Q: What are the two sequences, and where do they meet?

The target, a HicA-like toxin of a HicAB toxin-antitoxin system from Chromatiaceae: MMVSTNPDVRALVRWALKQYPWLCLEPGSKHWRLRSERSQDFTPIPVSPSEFKVVKQLRAQIRRLAQQGRGLIDSKRR
The starting binder, a nanobody: QVQLVESGGGLVQPGRSLRLSCAASGYDFEFATMAWYRQAPGKQRELVASINAADTTNYADSVKGRFTISRDNGKNTVYLQMNSLKPEDTAVYYCNVIALNYWGQGTQVTVSS

Here is the predicted structure of the unmutated complex.
Amino acid sequence: MMVSTNPDVRALVRWALKQYPWLCLEPGSKHWRLRSERSQDFTPIPVSPSEFKVVKQLRAQIRRLAQQGRGLIDSKRR
Amino acid sequence: QVQLVESGGGLVQPGRSLRLSCAASGYDFEFATMAWYRQAPGKQRELVASINAADTTNYADSVKGRFTISRDNGKNTVYLQMNSLKPEDTAVYYCNVIALNYWGQGTQVTVSS
């Protein structure tokens, strides 16, 4: 039931949920995944990544996920 | 195995306070969105409050300003502080792990003169 055993991944996910309140964690088939209320995409969370480049890659994936649908939603709210 | 144990319910007079607790185990508590729901006799179960992993909270309009949800990740526990209780708050209160759809057995809150 762990999201990840890697402390850098855990810190990144904790940060992401603060930074982007429209993201949430949900269980996937093999991994927990971040999902956005603003799109149908998700980003799986590696449980035990062995390399630091995985954390940088994950950060970029999270930022991309968080940006989806934002402009469309804002324009329709006017 | 996920377990949720609610406590703190009871019979209180209008205007009084109660604090509900939900002790959780069997999952990675700090990352879960936790929620309190309630169900009054003859009514549908309704969301009362939720708190995500970043401590962002959401409340039903009927309880805003009176109820406060909080969490303690060191104790794997989520709380519902209920102030200024009204007879309309009478219900069974349930703790829930939203992403996993696990529920506690509920705790009865009765607000009556």

A: The nanobody sits over a patch built from several parts of the target: the N-terminal residues Met1, Met2 and Val3, a helix carrying Arg10, Val13, Arg14 and Lys18, and strand residues Leu25, Pro27 and Trp32. It is a mix of greasy surface and positive charge. In the starting model, binder Asp28, Glu30 and Phe31 in CDR1, Ala54 in CDR2 and Leu100 in CDR3 do most of the touching. Residues are numbered sequentially along each chain. Structures and binding outcomes here are all computed, and none is a laboratory measurement.

Q: The starting design is the first parent. Round 1 is D28H/L100W, one mutation in CDR1 and one in CDR3. What happens?

A: It comes out far behind in the prediction, so the parent stays. In the parent, Asp28 lies against target Met2 and Val3, hydrogen-bonds to the backbone of Val3 and forms a salt bridge with Arg10. Leu100 rests on Met1, Pro27 and Trp32. The model finds no reliable placement for the double mutant, so its new contacts can't be read. A likely factor is charge: histidine is mostly neutral and answers Arg10 less well than aspartate does. The larger Trp100 may matter too.

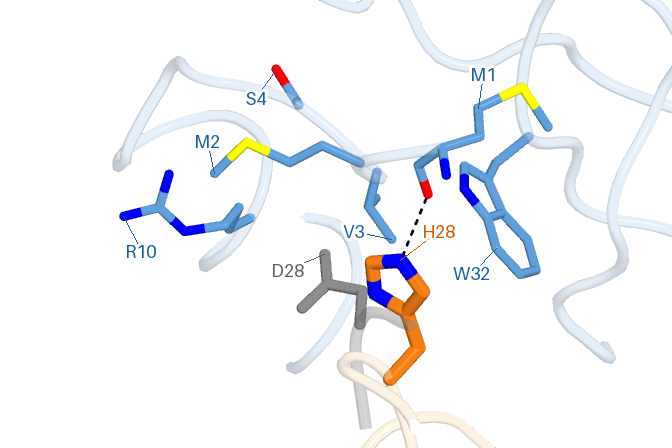
D28H in the binder, with the old side chain in gray, the new one in orange and target residues Met1, Met2, Val3, Ser4, Arg10 and Trp32 in blue. The close-ups each come from a single predicted structure, whose polar contacts are dashed; the description keeps to bonds found in a majority of the models.

Q: Round 2 is G26D/F31V/L100I, with two mutations in CDR1 and one in CDR3. How does it compare with the same parent?

A: Predicted affinity is far lower, and the parent is kept. Gly26 only grazes target Met1, but Phe31 is central, packing on Val3, Arg10, Val13, Arg14 and Leu25. Again no dependable pose emerges. Valine is smaller than phenylalanine and has no ring, so it probably covers less of that surface, though the three mutations can't be separated.

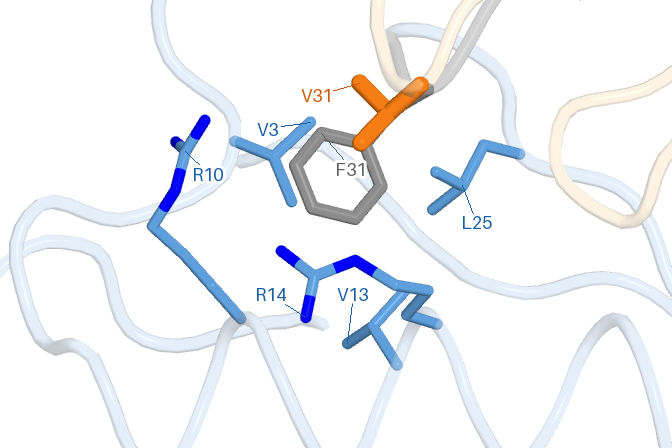
F31V laid onto the earlier design's pose, with target residues Val3, Arg10, Val13, Arg14 and Leu25.

Q: Round 3 is F31Y alone, which keeps the ring and adds a hydroxyl. What does the model say?

A: This one also lands far behind, and the parent is unchanged. Phe31 has the same broad packing as before, but the model can't place the tyrosine variant with confidence. The contacts therefore don't explain why so small a change costs so much in this parent.

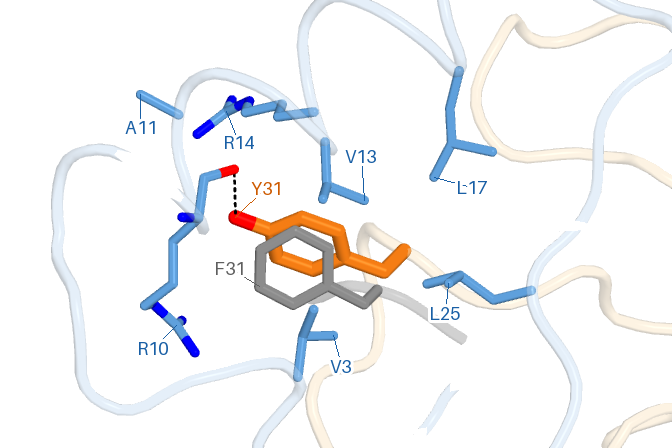
F31Y in the binder, with target residues Val3, Arg10, Ala11, Val13, Arg14, Leu17 and Leu25.

Q: Round 4 is A32L/T56S/N101G, one mutation in each CDR. None of the three original residues has a steady target contact. Does the prediction move?

A: Hardly: the variant is about level with the parent, which stays in place. Leu32 now packs on target Trp32, while Ser56 and Gly101 still touch nothing steadily. One extra greasy contact evidently doesn't guarantee a predicted gain.

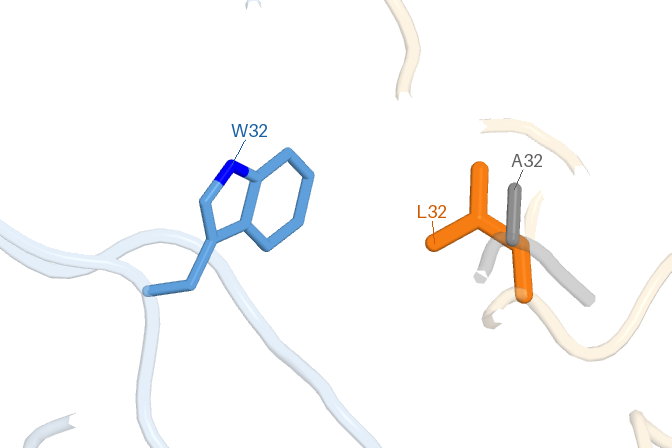
A32L in the binder, beside target residue Trp32.

Q: Round 5 is G26Y/N52V/L100G, again spread over the three CDRs. Where does it land?

A: Far behind the parent, which is carried on. Asn52 has no steady contact in the parent and Gly26 only brushes Met1, whereas Leu100 packs on target Met1, Pro27 and Trp32. Glycine has no side chain to replace that packing, which may be part of the loss. With no trustworthy pose and three mutations together, the blame can't be assigned.

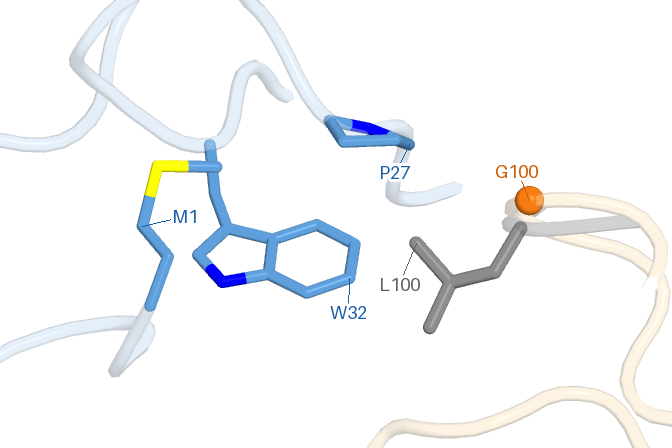
L100G in the binder, with target residues Met1, Pro27 and Trp32.

Q: Round 6 is A32F/T56S/A99S, still on the starting design. What is the result?

A: It comes out ahead in the prediction and becomes the new parent. Ala32 had no steady contact, while Phe32 packs on target Val3, Leu25 and Trp32. Ala99 had only loose contact around Leu25, Glu26, Pro27 and Trp32, while the Ser99 side chain hydrogen-bonds to the backbone of Leu25. Ser56 stays out of steady contact. The aromatic packing and the new hydrogen bond both plausibly help, but the round doesn't separate them.

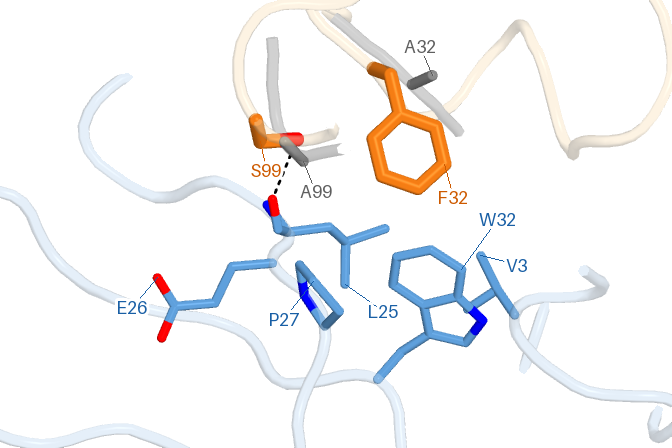
A32F and A99S in the binder, with target residues Val3, Leu25, Glu26, Pro27 and Trp32.

Q: Round 7 is F31Q/A53Q on this new parent. How does it fare?

A: It falls behind, so the parent holds. Phe31 now reaches target Leu17 as well as its earlier partners, and Ala53 also packs on Leu17. In the variant the binder sits differently: Gln31 merely skims Met1 and Trp32, while the Gln53 side chain hydrogen-bonds to the backbone of Leu25 and packs on that residue. A polar chain without a ring probably replaces Phe31 poorly, though A53Q may share the cost.

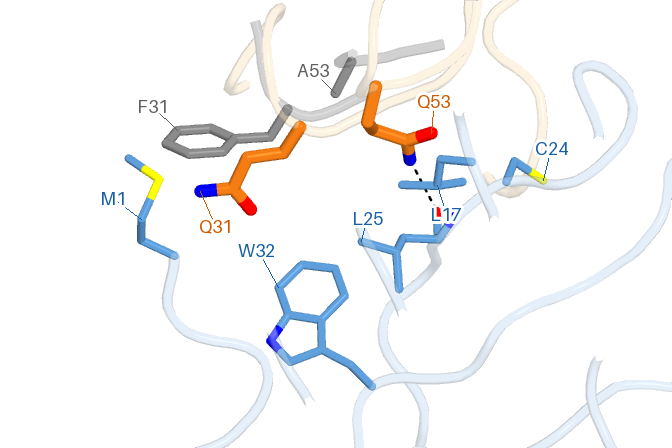
F31Q and A53Q, with the old binder laid onto the new pose and target residues Met1, Leu17, Cys24, Leu25 and Trp32.

Q: Round 8 is F31Y alone, now on the parent with Phe32, Ser56 and Ser99. What does it do here?

A: Here it comes out ahead, and Tyr31 joins the parent. It keeps the packing on target Val3, Val13, Arg14 and Leu17 as well as Leu25, and its side chain adds hydrogen bonds to Arg14 and to the backbone of Arg10. Asp28 also gains a backbone-to-backbone hydrogen bond with Met1. The likely benefit is a ring that still packs while its hydroxyl meets polar groups. The same mutation did badly in round 3, so its predicted value depends on the surrounding sequence.

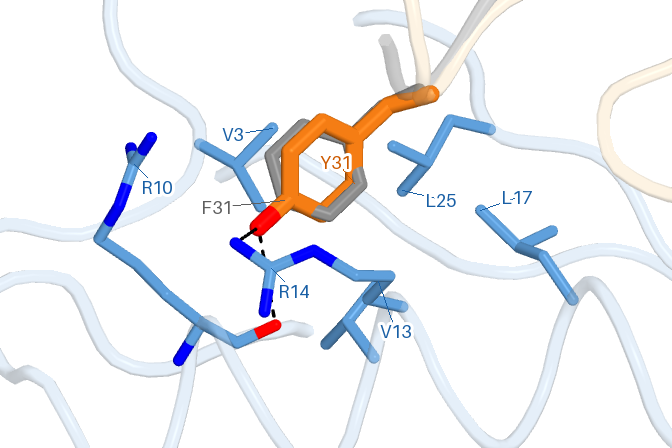
F31Y in the binder, with target residues Val3, Arg10, Val13, Arg14, Leu17 and Leu25.

Q: Round 9 is D28G/E30D/A54L, two mutations in CDR1 and one in CDR2. What is the outcome?

A: Predicted affinity is far lower, and the parent remains. Asp28 bridges to Arg10, Glu30 packs on and bridges to Arg14, and Ala54 packs on Lys18 and Pro21, all on the target. No firm pose is available for the variant. Gly28 certainly removes a negative charge that faces Arg10, a probable cost, but the shorter Asp30 and bulkier Leu54 could contribute.

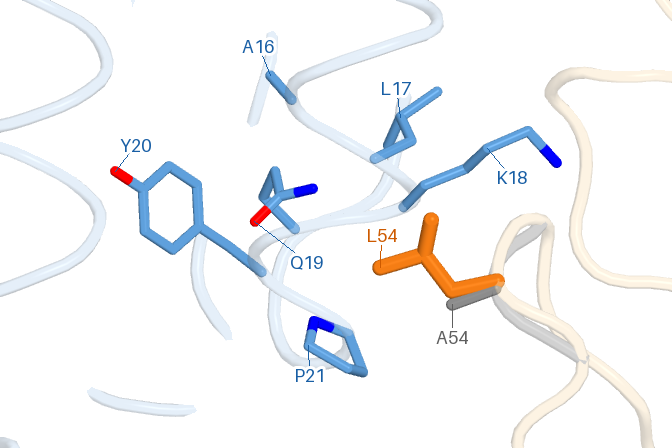
A54L laid onto the earlier design's pose, with target residues Ala16, Leu17, Lys18, Gln19, Tyr20 and Pro21.

Q: Round 10 is Y31F/D55G, in CDR1 and CDR2. How does it compare?

A: It is behind, and the parent is retained. Phe31 packs widely, including on target Arg10, but loses tyrosine's hydrogen bonds to Arg14 and the Arg10 backbone. Backbone hydrogen bonds from Gly26 and Asp28 to Met1 also vanish, as does the one from the Asn52 side chain to the backbone of Pro21. Residue 55 has no steady contact before or after. Losing the hydroxyl fits the drop, and mirrors round 8.

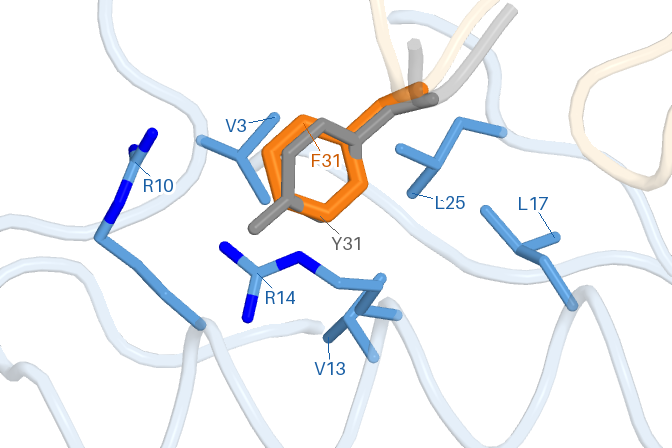
Y31F in the binder, with target residues Val3, Arg10, Val13, Arg14, Leu17 and Leu25.

Q: Round 11 is G26H alone, at the start of CDR1. What changes?

A: The variant drops far behind, so Gly26 stays. In the parent, the Gly26 backbone hydrogen-bonds with the backbone of target Met1. His26 reaches that backbone with its side chain instead, but the Asp28 backbone bond to Met1 disappears, along with Leu100's packing on Trp32. The added bulk probably disturbs a close fit.

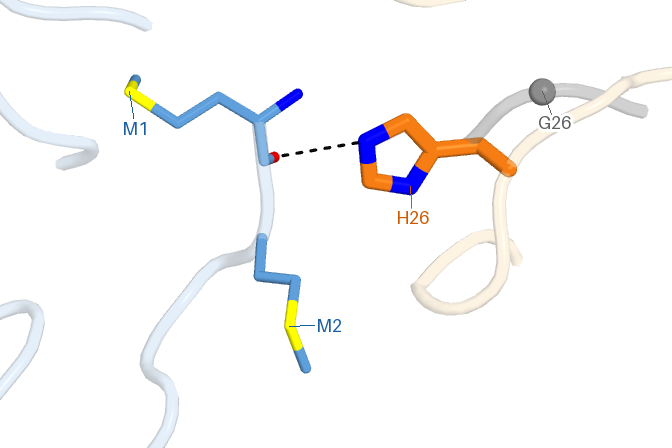
G26H in the binder, with target residues Met1 and Met2.

Q: Round 12 is D28E/A53L/L100F, one mutation per CDR. Where does it come out?

A: Far behind, with the parent unchanged. Asp28 has its bridge to Arg10 and its bonds near the N-terminus, Ala53 packs on Leu17 and gives a backbone hydrogen bond to Lys18, and Leu100 covers Met1, Pro27 and Trp32. The model offers no secure pose for the variant. Glu28 keeps the negative charge, so charge alone doesn't account for the loss. All three new side chains are larger, and crowding is a reasonable guess.

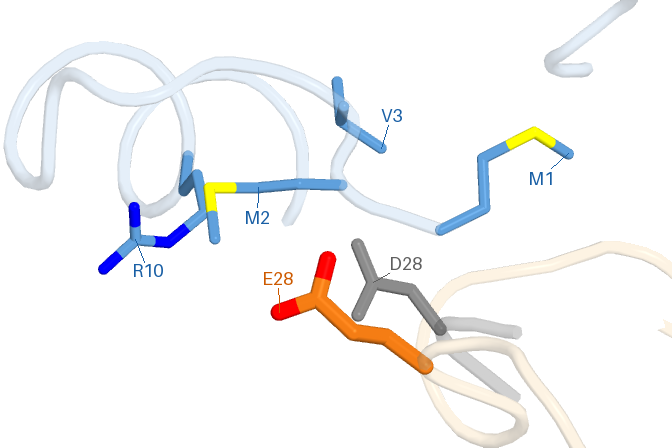
D28E in the binder, with target residues Met1, Met2, Val3 and Arg10.

Q: Round 13 is F32A/S56Q/S99T. What does the prediction give?

A: Much lower predicted affinity, so the parent stands. Phe32 packs on target Leu25 and Trp32, Ser56 just grazes Pro21, and Ser99 hydrogen-bonds to the Leu25 backbone and packs on Glu26. With the variant's placement unresolved, the contacts don't show which mutation does the harm. Ala32 was present in the starting design, so it isn't an obvious culprit by itself.

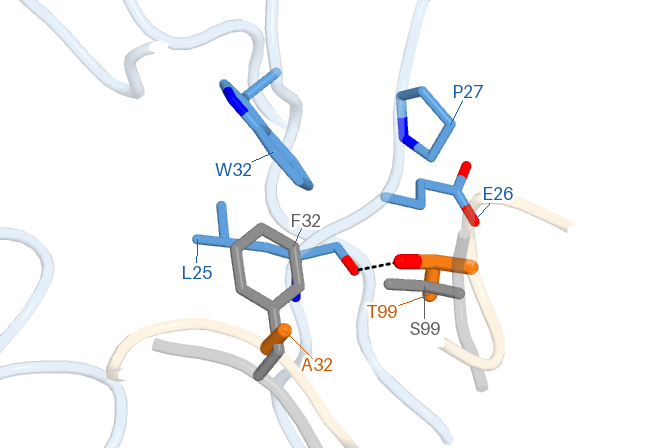
F32A and S99T in the binder, with target residues Leu25, Glu26, Pro27 and Trp32.

Q: Round 14 is Y31Q/F32T, neighbours in CDR1. How does that do?

A: It ends far behind, and the parent is kept. Tyr31 supplies broad packing and hydrogen bonds around Arg10 and Arg14, and Phe32 packs on Leu25 and Trp32. Both rings go at once, and no credible pose replaces them. Losing the ring at 31 is the likelier problem, since round 7 also put glutamine there and fell behind.

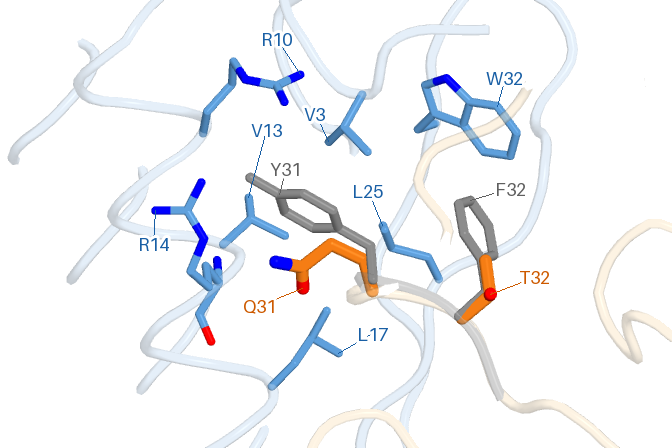
Y31Q and F32T laid onto the earlier design's pose, with target residues Val3, Arg10, Val13, Arg14, Leu17, Leu25 and Trp32.

Q: Round 15 is G26R/Y31K/S99R, which adds three positive charges. What follows?

A: The prediction puts it far behind, and the parent carries on. The binder shifts to a different placement: Arg26 has no steady contact, Lys31 packs on target Met1 and Trp32 rather than on the helix, and Arg99 lies against target Arg35. Like charges repel, so adding positive charge to a binder facing an arginine-rich surface is probably unfavourable.

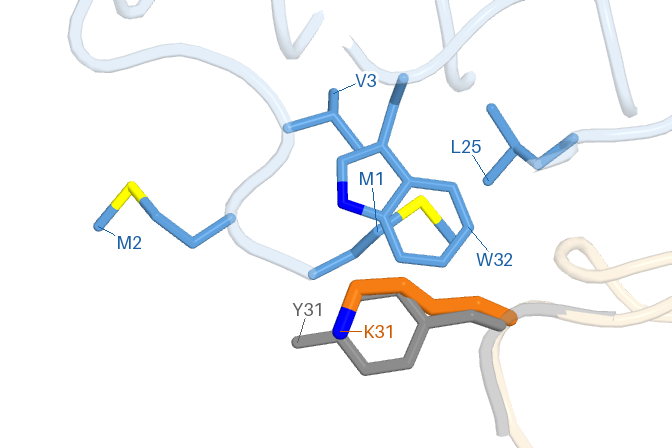
Y31K, with the old binder laid onto the new pose and target residues Met1, Met2, Val3, Leu25 and Trp32.

Q: Round 16 is E30W/Y31E/A54Y. What is its result?

A: Predicted affinity is far lower, leaving the parent as it was. Glu30's salt bridge with target Arg14, Tyr31's packing and hydrogen bonds, and Ala54's fit against Lys18 and Pro21 are all altered together. No pose is clear enough to show what replaces them. Trp30 can't supply the charge that Glu30 offers Arg14, a plausible part of the loss.

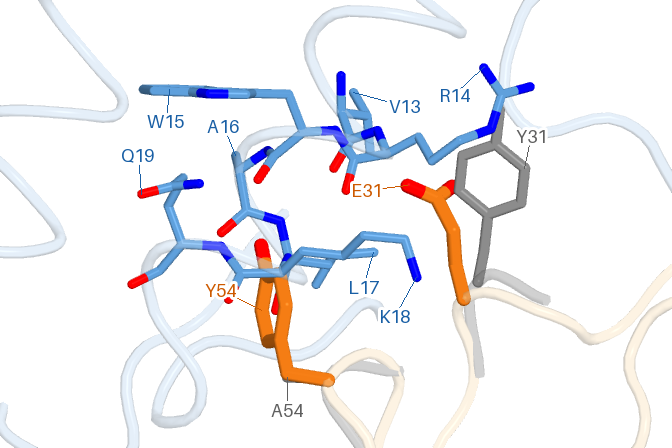
Y31E and A54Y laid onto the earlier design's pose, with target residues Val13, Arg14, Trp15, Ala16, Leu17, Lys18 and Gln19.

Q: Round 17 is F32Q/S99A, which revisits two positions from round 6. How does it compare?

A: It comes out ahead and becomes the parent. Gln32 packs on target Trp32 but no longer on Leu25. Ala99 gives up serine's hydrogen bond and only lightly meets Leu25 and Pro27. Backbone bonds from Gly26 and Asp28 to Met1 are lost as well, as is Leu100's packing on Pro27. The contacts mostly shrink, so they don't explain the gain.

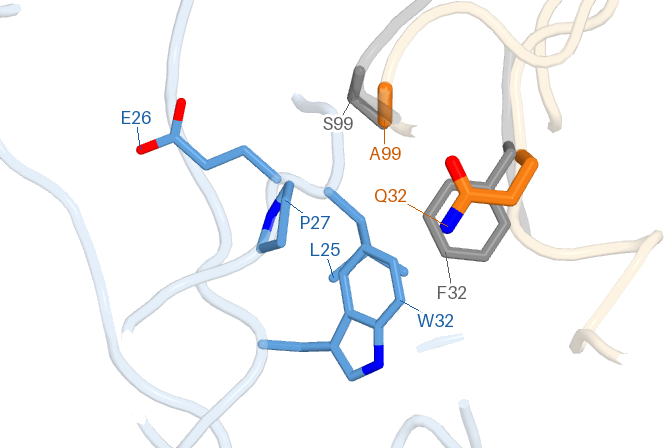
F32Q and S99A in the binder, with target residues Leu25, Glu26, Pro27 and Trp32.

Q: Round 18 is A53D alone, in CDR2. What does the model predict?

A: A result far behind the parent, which keeps Ala53. That alanine packs on target Leu17 and its backbone hydrogen-bonds to Lys18. The aspartate variant has no pose worth reading. A charged side chain is a poor match for greasy Leu17, which probably outweighs any attraction to nearby Lys18.

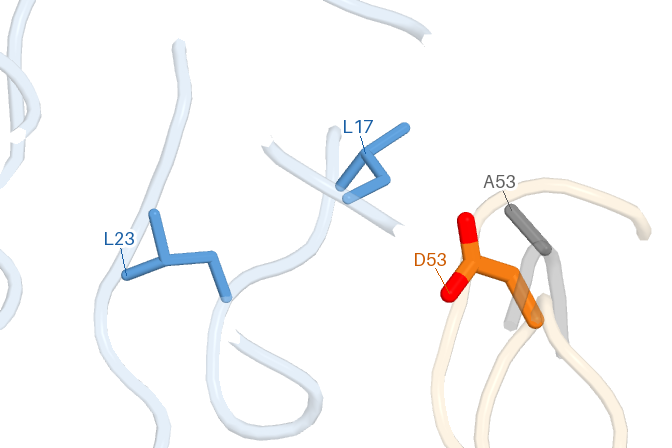
A53D in the binder, with target residues Leu17 and Leu23.

Q: Round 19 is D28R/E30D/Y31M, all in CDR1. Where does it finish?

A: Far behind, so the parent from round 17 stands. The binder takes up another placement, in which Arg28 and Asp30 have no steady contact and Met31 packs on target Met1, Leu25 and Trp32. The salt bridges to Arg10 and Arg14 are gone. Arg28 brings positive charge where Asp28 had faced Arg10, a likely reason for the shift.

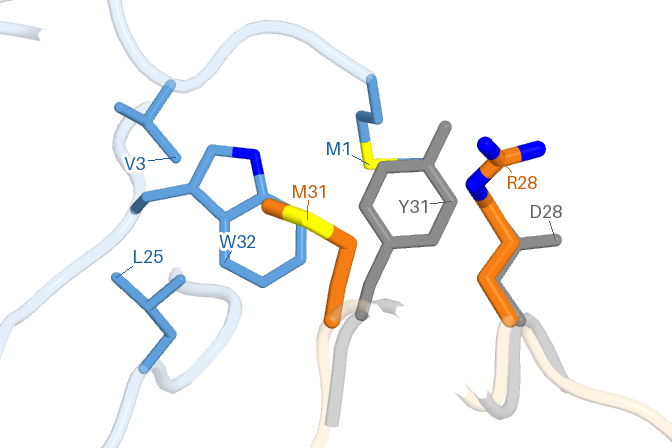
D28R and Y31M, with the old binder laid onto the new pose and target residues Met1, Val3, Leu25 and Trp32.

Q: Which design is best overall, and how does it differ from the start?

A: The round 17 design is the best of the set. It carries F31Y, A32Q and T56S relative to the start, with residue 99 back to alanine. Its predicted affinity is far higher than the starting design's, and the modelled interface is held with moderate confidence. Whether it really binds is unknown.

The best design: QVQLVESGGGLVQPGRSLRLSCAASGYDFEYQTMAWYRQAPGKQRELVASINAADSTNYADSVKGRFTISRDNGKNTVYLQMNSLKPEDTAVYYCNVIALNYWGQGTQVTVSS

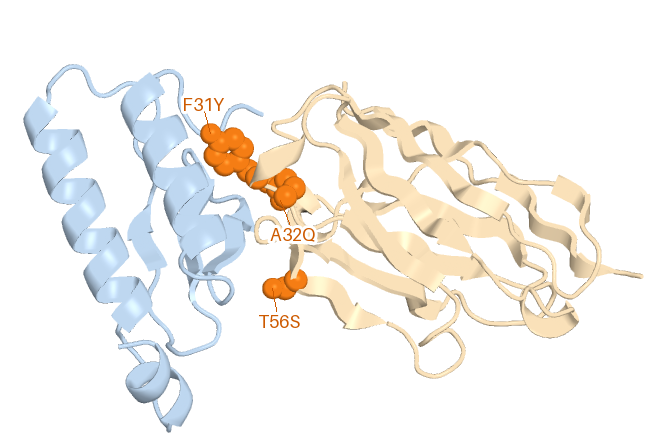
The whole complex, with the target in pale blue, the binder in pale orange and the side chains that differ from the start as orange spheres.

Q: So what does this target want from a binder?

A: The predictions favor acids facing the helix's arginines: Asp28 for Arg10 and Glu30 for Arg14. Every replacement tried at either position falls far behind, even those that keep the charge, though always alongside other mutations.

Position 31 wants an aromatic ring, and tyrosine is preferred over phenylalanine once the surroundings suit it. Valine, glutamine, lysine, glutamate and methionine all sit in variants that lose ground.

Small residues look best at 26 and 53, where G26H and A53D each fail alone. Ala54 and Leu100 also seem worth keeping, since the larger side chains tried at 54, and every substitute at 100, appear in variants far behind, but none was tested alone.

Positions 32 and 99 are more forgiving. Phenylalanine and glutamine at 32, and serine and alanine at 99, each feature in a round that comes out ahead.

What to avoid is added positive charge near the target's arginines, bulk where the fit is close, and a polar or charged side chain in place of the ring at 31. It also pays to retest a mutation when the parent changes, as F31Y shows, and not to treat a longer list of contacts as proof of a better design.